Designing a minibinder for a phage tail fibre domain

The starting design is a 68-residue minibinder with two helices, two strands and an extended N-terminal loop. Its target is the phage tail fibre protein N-terminal domain-containing protein from Eisenbergiella, possibly just one domain of it.

Target sequence: MEEKMYYSIVTNIGEQLMTQAIAEGKKVNITEIAVGDGRGEYYKPDASQTALKNELWRGDINSCVISPDSPNIIVIAAVIPGDVGGFTVREMGVFDADGHMVALCNTPATPKVLIRDGIVNEMSLSMEIVLVNEGVVELVIDPNVITATKSELEAAKSELYHALDNKVNIIVTHENIPVSQRQEKTFYFIVNGSSEPGNDNIKISPNMGMKIVERGN

Starting binder: SRYKFNLYAFYQAVASAQDQVEKAFKDKDGNEVKRTVRDKDGNEVEYTATEFLKAMIDNIVEDAKKQQ

The predicted pose of the binder on its target:
């Protein structure tokens, strides 16, 4: 009995783009994710692939952030809308701004059912990519995403904890600051999409009700 | 299965606080020091800057979970 293995790889073109980015003092900017059904069969991802076996849906990513488990692992999150379906996900691929497939994975067969076939919710996608060189991929967040799963919330907490423990500064910016101008030991999260977040349910009090006790001057 | 929670606002709040808190937890010579902090429950606890920021993160996350 053969065991099926599910994993992600960086493609040959993805590796070339990352090597070029390092040499040019740039980063790879992942902007889209796609899913497909692997032509109905299990397969092992091949680094020479430039496309999915059978792409069925593509959309913008919601975020690209550092995994709390390791600084050379990135996590790409996206959502397939509830009005998309009628297929089985067996593969995912992520693409740069120029349309190159940087990485892909196979997945266990995961049906996405159309709403009109039954009660169907959005499908959350998560893809982990192990990088040879940390910091070669641009970190991105989208202020228009106003919900988070428990897993996403805990992952963000862990990521921030690790940054603080390692004295890494955190900068969130709308400006695409050239890599050559960026500070050392600093994570830059580039804001994707609208620069104006929604006002509802965003209320984070300064210091969250904690106060430094002042001694007399 | 999803909380009303804007991860952008979360990262932004921590990034903004990090700079201010790290400065507040230094003495006049620039050395890192602990400060006595009254937490949200009224307890006085001695924190480093990192511990204070982590407590802030904890409170943000717990508040989000309570609002579900």
């Amino acid at each position: 009995m053969e065991e099926k293995m599910y994993y992600s790889i960086v493609t040959n073109i993805g590796e070339q783009l990352m090597t070029q980015a390092i040499a040019e003092g740039k980063k790879v900017n992942i902007t889209e994710i796609a899913v497909g059904d692997g032509r109905g069969e299990y397969y092992k991802p091949d680094a020479s692939q430039t496309a999915l076996k059978n792409e069925l849906w593509r959309g913008d990513i919601n975020s690209c952030v550092i995994s709390p488990d390791s600084p050379n692992i990135i996590v790409i999150a996206a959502v397939i809308p509830g009005d998309v379906g009628g297929f089985t996900v067996r593969e995912m691929g992520v693409f740069d701004a120029d349309g190159h497939m940087v990485a892909l994975c196979n997945t266990p067969a995961t049906p996405k059912v159309l709403i009109r076939d039954g009660i169907v919710n959005e499908m959350s996608l998560s893809m982990e990519i192990v990088l040879v060189n940390e910091g070669v991929v641009e970190l991105v967040i989208d202020p228009n995403v106003i919900t988070a799963t428990k897993s996403e919330l805990e992952a963000a907490k862990s990521e921030l904890y690790h940054a603080l423990d390692n004295k890494v500064n955190i900068i969130v910016t709308h400006e695409n600051i050239p890599v050559s101008q960026r500070q050392e030991k600093t994570f830059y999260f580039i804001v994707n999409g609208s620069s104006e977040p929604g006002n509802d349910n965003i209320k984070i009090s300064p210091n969250m009700g904690m106060k430094i006790v002042e001694r007399g001057n | 299965s999803r909380y009303k929670f804007n991860l952008y606002a979360f990262y932004q709040a921590v990034a903004s606080a990090q700079d201010q808190v790290e400065k507040a937890f230094k003495d006049k010579d620039g050395n890192e020091v602990k400060r006595t902090v009254r937490d949200k429950d009224g307890n006085e606890v001695e924190y480093t800057a990192t511990e204070f920021l982590k407590a802030m993160i904890d409170n943000i996350v717990e508040d989000a979970k309570k609002q579900q």

The binder's opening loop runs along target residues 146 to 149. Its helices lie against the target helix bearing Leu153, Leu160 and Leu164, while one strand pairs with the target's backbone at Lys211 and Val213. All structures and binding outcomes here are predicted from modelled complexes, not measured. Each trial makes two replacements in the running best, so neither can be judged alone.

The first trial changes phenylalanine 10 to tryptophan and methionine 56 to phenylalanine. The pair is predicted to destabilize the complex severely. The original residues rest against the target's Ala156 and Leu160, and Met208, respectively. Added bulk may be hard to fit, but the variant has no reliable placement to inspect.

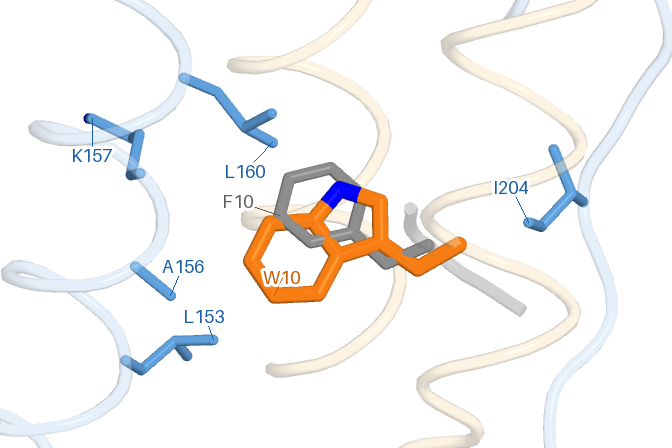
Phenylalanine 10 to tryptophan near target Ala156 and Leu160, with the old side chain gray, the new one orange and target residues blue. Here and below, any dashes link polar atoms that lie close in one sampled model; only those that persist from model to model count as bonds in the text.

Trial 2, tyrosine 3 to glutamate with lysine 40 to leucine, ranks lower. Leucine gains contact with target Gly209 and Met210. Glutamate, however, loses tyrosine's packing against target Lys150 and Leu153 and its backbone hydrogen bond to Ala148. The binder's neighbouring Arg2 also loses hydrogen bonds, suggesting a shifted loop.

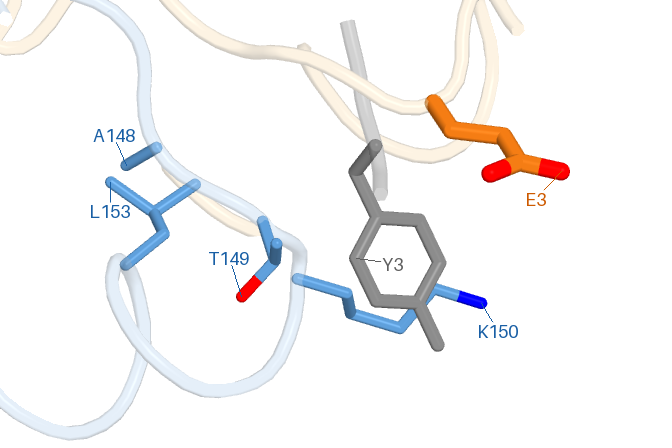
Tyrosine 3 to glutamate beside target Ala148, Lys150 and Leu153.

Changing leucine 7 to valine and tyrosine 11 to phenylalanine is strongly disfavored by the calculation. No dependable pose emerges. Leucine only grazes the target, whereas tyrosine sits among its Ala156, Leu160 and Phe189 and hydrogen bonds to Glu159. Losing that hydroxyl is a plausible cost.

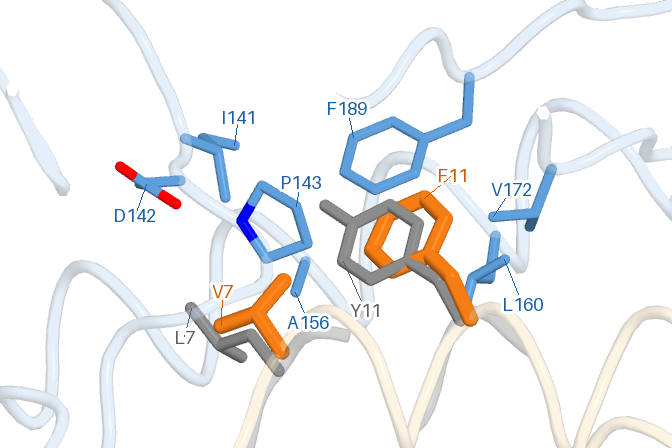
Tyrosine 11 to phenylalanine and leucine 7 to valine near target Ala156, Leu160 and Phe189.

With tyrosine 3 to glutamine and leucine 53 to methionine, the modelled interface deteriorates. Methionine preserves contact with target Leu164, but glutamine gives up the same contacts as glutamate did. Since glutamine is neutral, the missing ring seems a likelier explanation than charge.

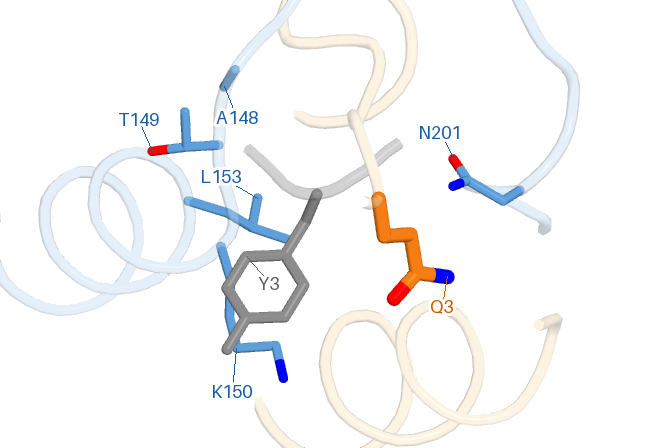
Tyrosine 3 to glutamine beside target Lys150 and Leu153.

Trial 5 replaces serine 1 with isoleucine and methionine 56 with tryptophan, and ranks far lower. Isoleucine, like serine, only brushes the target, and tryptophan still meets its Met208. The contacts do not explain so large a drop.

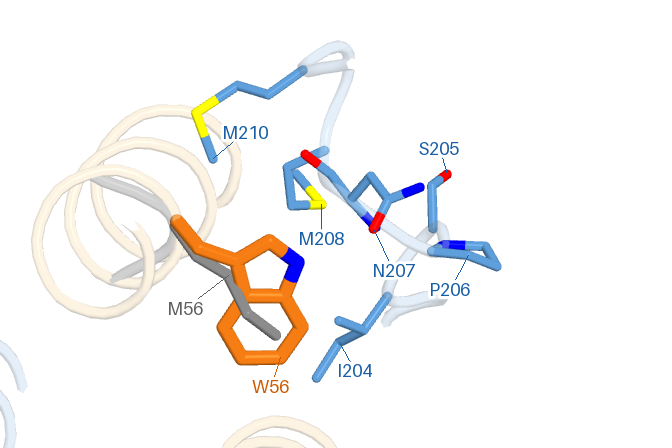
Methionine 56 to tryptophan near target Asn207 and Met208.

The calculation heavily disfavors tyrosine 3 to valine with alanine 15 to lysine. Valine keeps the backbone bond to target Ala148 but no longer covers Lys150 and Leu153. Lysine, in the first helix, puts a long charged side chain against target Ile170, a nonpolar spot that probably suits alanine better.

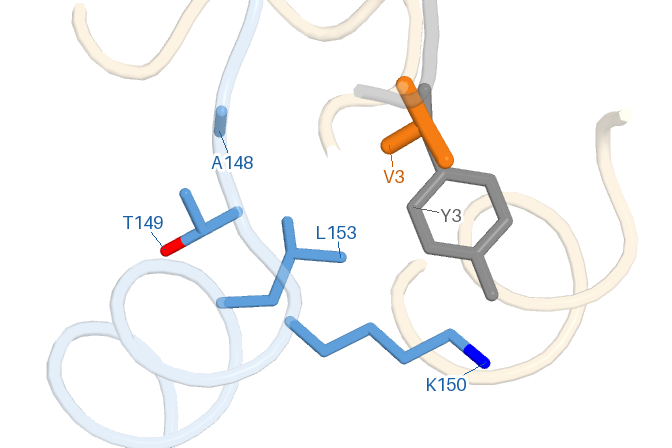
Tyrosine 3 to valine beside target Ala148 and Leu153.

Trial 7 takes tyrosine 8 to arginine and lysine 54 to arginine, and is predicted to destabilize the complex greatly. The model cannot settle on a pose. Arginine could in principle preserve lysine's salt bridge to target Asp165, but seems a poor match for tyrosine's nonpolar surroundings: target Ile141, Pro143, Val172 and Val191.

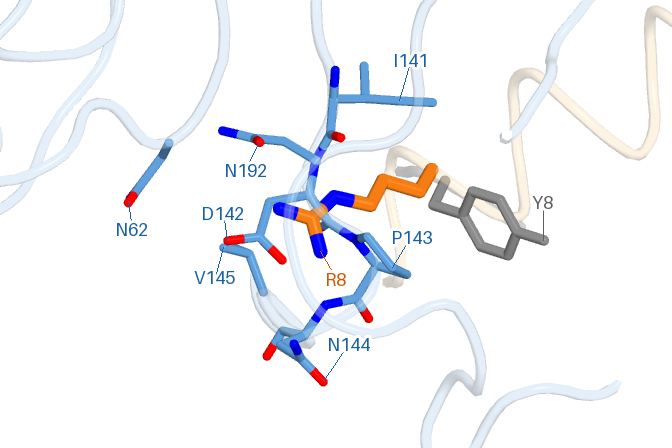
Tyrosine 8 to arginine, laid onto the earlier design's pose, near target Ile141 and Pro143.

Tyrosine 8 to tryptophan with phenylalanine 10 to valine ranks much lower. The placement is again uncertain. Tryptophan might crowd tyrosine's site, while valine may be too short to cover target Ala156 and Leu160.

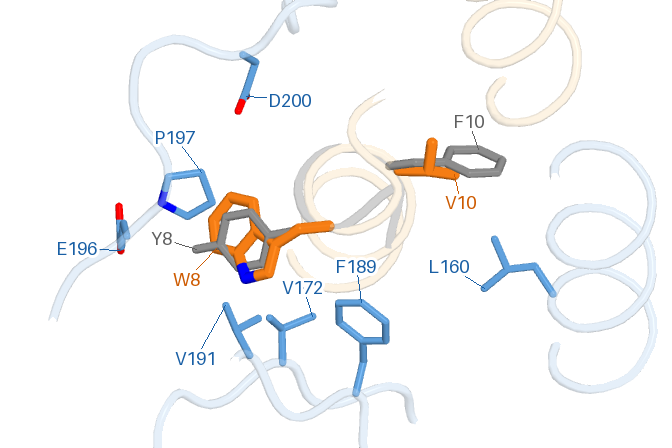
Tyrosine 8 to tryptophan and phenylalanine 10 to valine near target Leu160, Val172 and Val191.

The modelled interface deteriorates sharply with aspartate 58 to leucine and lysine 65 to arginine, both in the second helix. Arginine keeps the salt bridge to target Glu154. Leucine forfeits aspartate's salt bridge to target Lys157 and hydrogen bond to Tyr161. It also leaves a greasy side chain with little to touch, which may be the real cost.

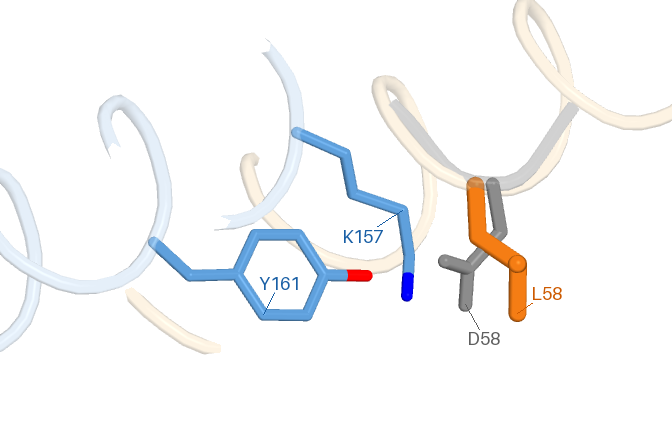
Aspartate 58 to leucine beside target Lys157 and Tyr161.

Trial 10, tyrosine 3 to valine with glutamine 18 to serine, is disfavored. Valine again keeps only the backbone bond. Serine appears too short to reproduce glutamine's hydrogen bonds to the target backbone at Val168 and Ile170.

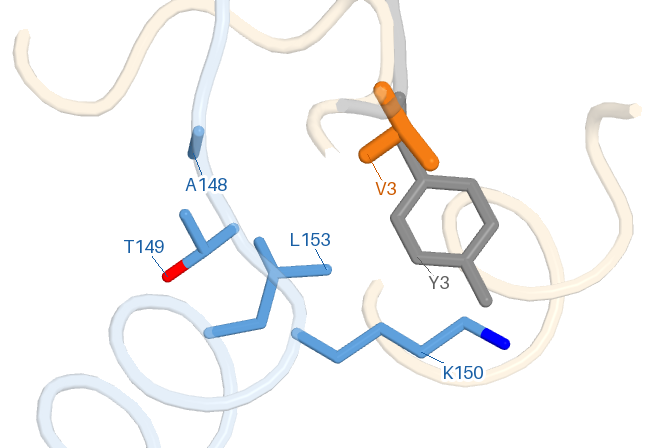
Tyrosine 3 to valine near target Lys150 and Leu153.

Lysine 4 to arginine with valine 37 to glutamine ranks far lower. Both add hydrogen bonds, arginine through its backbone to target Asn201 and glutamine to the target backbone at Ile212 and Val213. Yet the binder's Phe25 and Arg35 lose contact with target Ile212, so a polar residue on this strand may disturb the nonpolar packing.

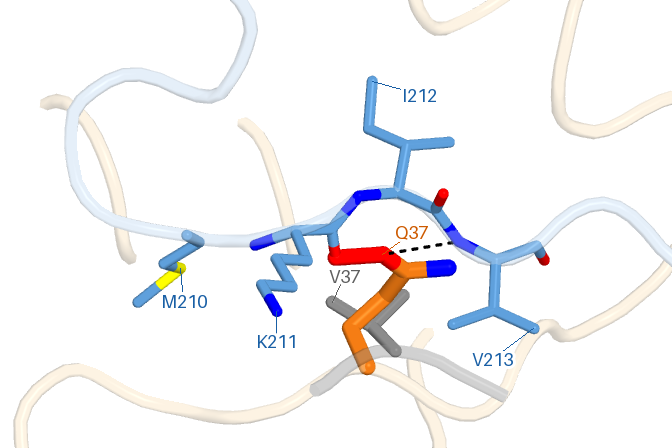
Valine 37 to glutamine beside target Ile212 and Val213.

Threonine 36 to leucine and lysine 54 to leucine leave the ranking essentially unchanged, and neither is kept. The binder's Leu36 retains the strand pairing with target Val213 and reaches Arg215. Its Leu54 stays against target Tyr161 and trades the Asp165 salt bridge for contact with Leu164. Gains and losses may cancel.

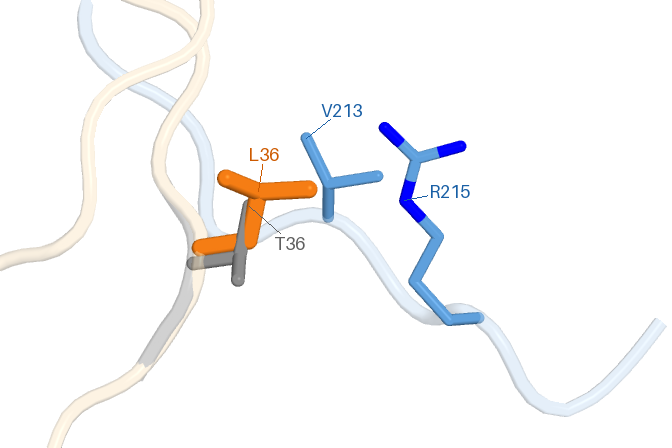
Threonine 36 to leucine beside target Val213 and Arg215.

Trial 13 changes serine 1 to glycine and arginine 2 to lysine, which is predicted to destabilize the complex. Position 1 remains peripheral. Lysine still lies along the target loop but loses the hydrogen bonds to target Ser124 and Thr147 and the salt bridge to Glu152. Arginine's branched tip can serve several partners at once, so charge alone is probably insufficient.

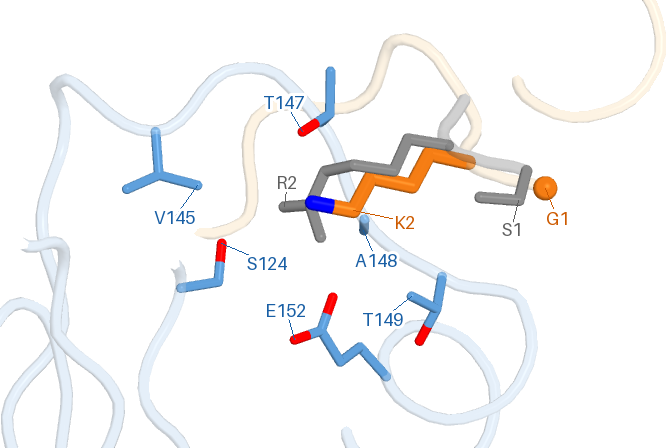
Arginine 2 to lysine and serine 1 to glycine near target Ser124, Thr147 and Glu152.

With lysine 4 to glutamine and methionine 56 to tyrosine, the modelled interface improves. Glutamine, like lysine, makes little contact. Tyrosine keeps target Met208, extends to Pro206 and Asn207, and hydrogen bonds to the backbone of Ser205. Its hydroxyl may set it apart from phenylalanine and tryptophan, though those had different partner replacements. This design becomes the running best.

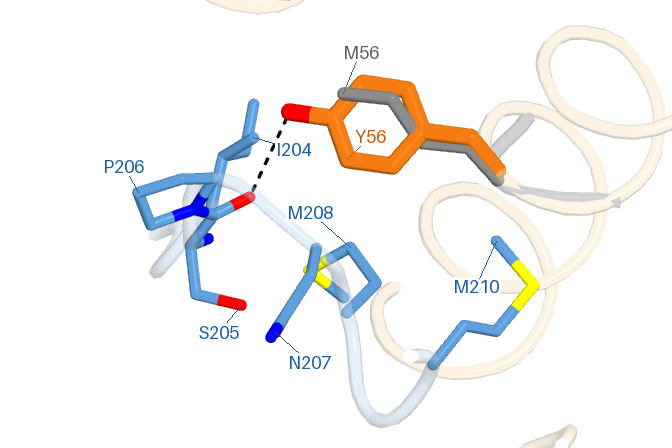
Methionine 56 to tyrosine beside target Ser205, Pro206, Asn207 and Met208.

Glutamine 4 to valine with glutamate 22 to leucine is strongly disfavored. Valine skims the same target residues as glutamine, and leucine loses a faint contact with target Asn169. These small shifts hardly account for the result, though exposed hydrophobic side chains could contribute.

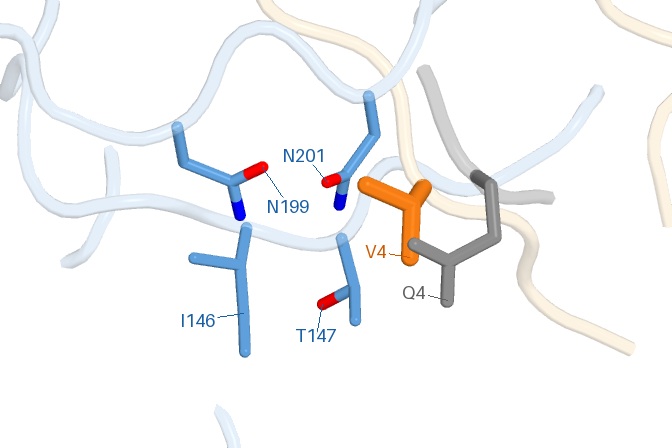
Glutamine 4 to valine near target Ile146 and Thr147.

Trial 16, lysine 40 to arginine with aspartate 58 to glycine, is predicted to stabilize the complex, and both replacements join the running best. Arginine rests against target Gly209 as lysine did. Glycine drops the bonds to target Lys157 and Tyr161, so these appear dispensable, and unlike leucine it exposes no greasy side chain. The binder's Tyr56 also loses its bond to target Ser205. New backbone bonds from binder Phe5 and Lys54, to target Asn201 and Tyr161 respectively, may compensate, but the cause is unclear.

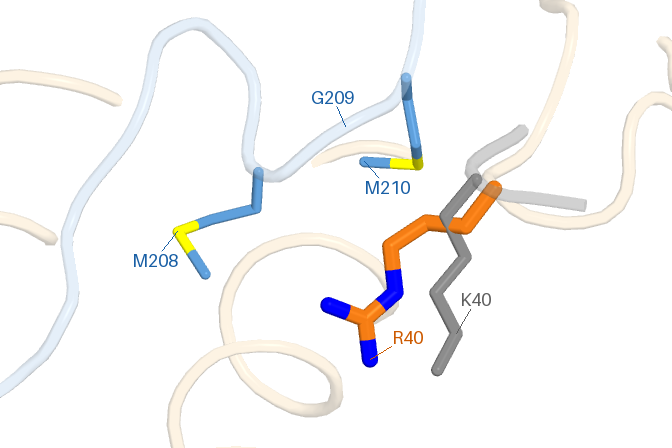
Lysine 40 to arginine near target Met208, Gly209 and Met210.

Tyrosine 8 to arginine with arginine 38 to threonine ranks much lower. Threonine keeps the strand pairing and removes a like-charge encounter with target Lys211, but loses side-chain contact with Val213. The new arginine touches only target Asn144 and Val191, abandoning most of tyrosine's nonpolar site, a likely penalty.

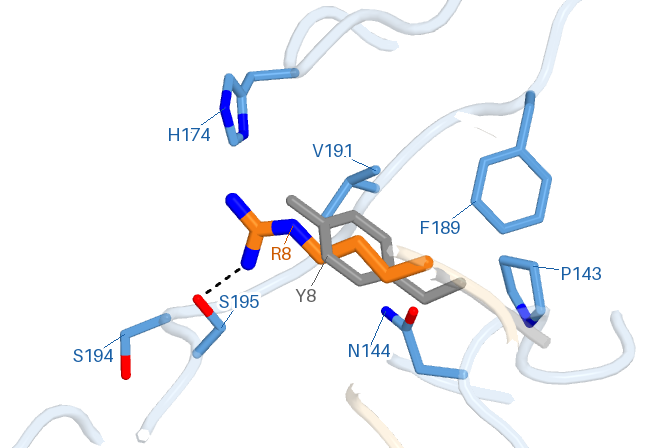
Tyrosine 8 to arginine near target Pro143, Asn144 and Val191.

The overall best comes from trial 16 and carries Gln4, Arg40, Tyr56 and Gly58. It ranks higher than the start, with a confidently predicted interface.

Final binder: SRYQFNLYAFYQAVASAQDQVEKAFKDKDGNEVKRTVRDRDGNEVEYTATEFLKAYIGNIVEDAKKQQ

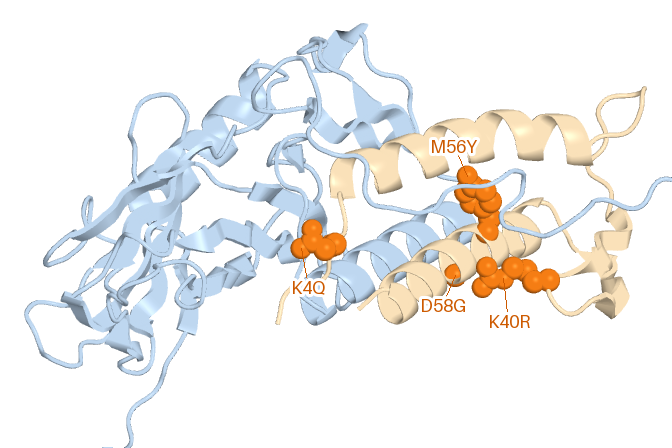
The final complex, with the target pale blue, the binder pale orange and side chains that differ from the start as orange spheres.

The predictions favor a binder that covers this target's nonpolar patches with well-fitted rings: Tyr3 against target Leu153, Tyr8 among target Ile141, Pro143 and Val172, and Phe10 and Tyr11 over target Leu160. Tyrosine also appears to suit position 56, beside target Met208. The favored polar anchors are Arg2 at target Thr147 and Glu152, the Tyr11 hydroxyl at target Glu159, and Gln18 at the target backbone. Binder residues 36 to 38 keep their strand pairing, with a nonpolar side chain at 37, and position 15 stays small.

Within the limits of paired replacements, the predictions argue against removing the ring at 3, putting charge at 8 or 15, using tryptophan at 8, 10 or 56, and adding hydrophobic residues where they find little contact, as at 4, 22 and 58. The binder's salt bridges at 54 and 58 look negotiable, and extra hydrogen bonds are no guarantee of a better predicted complex.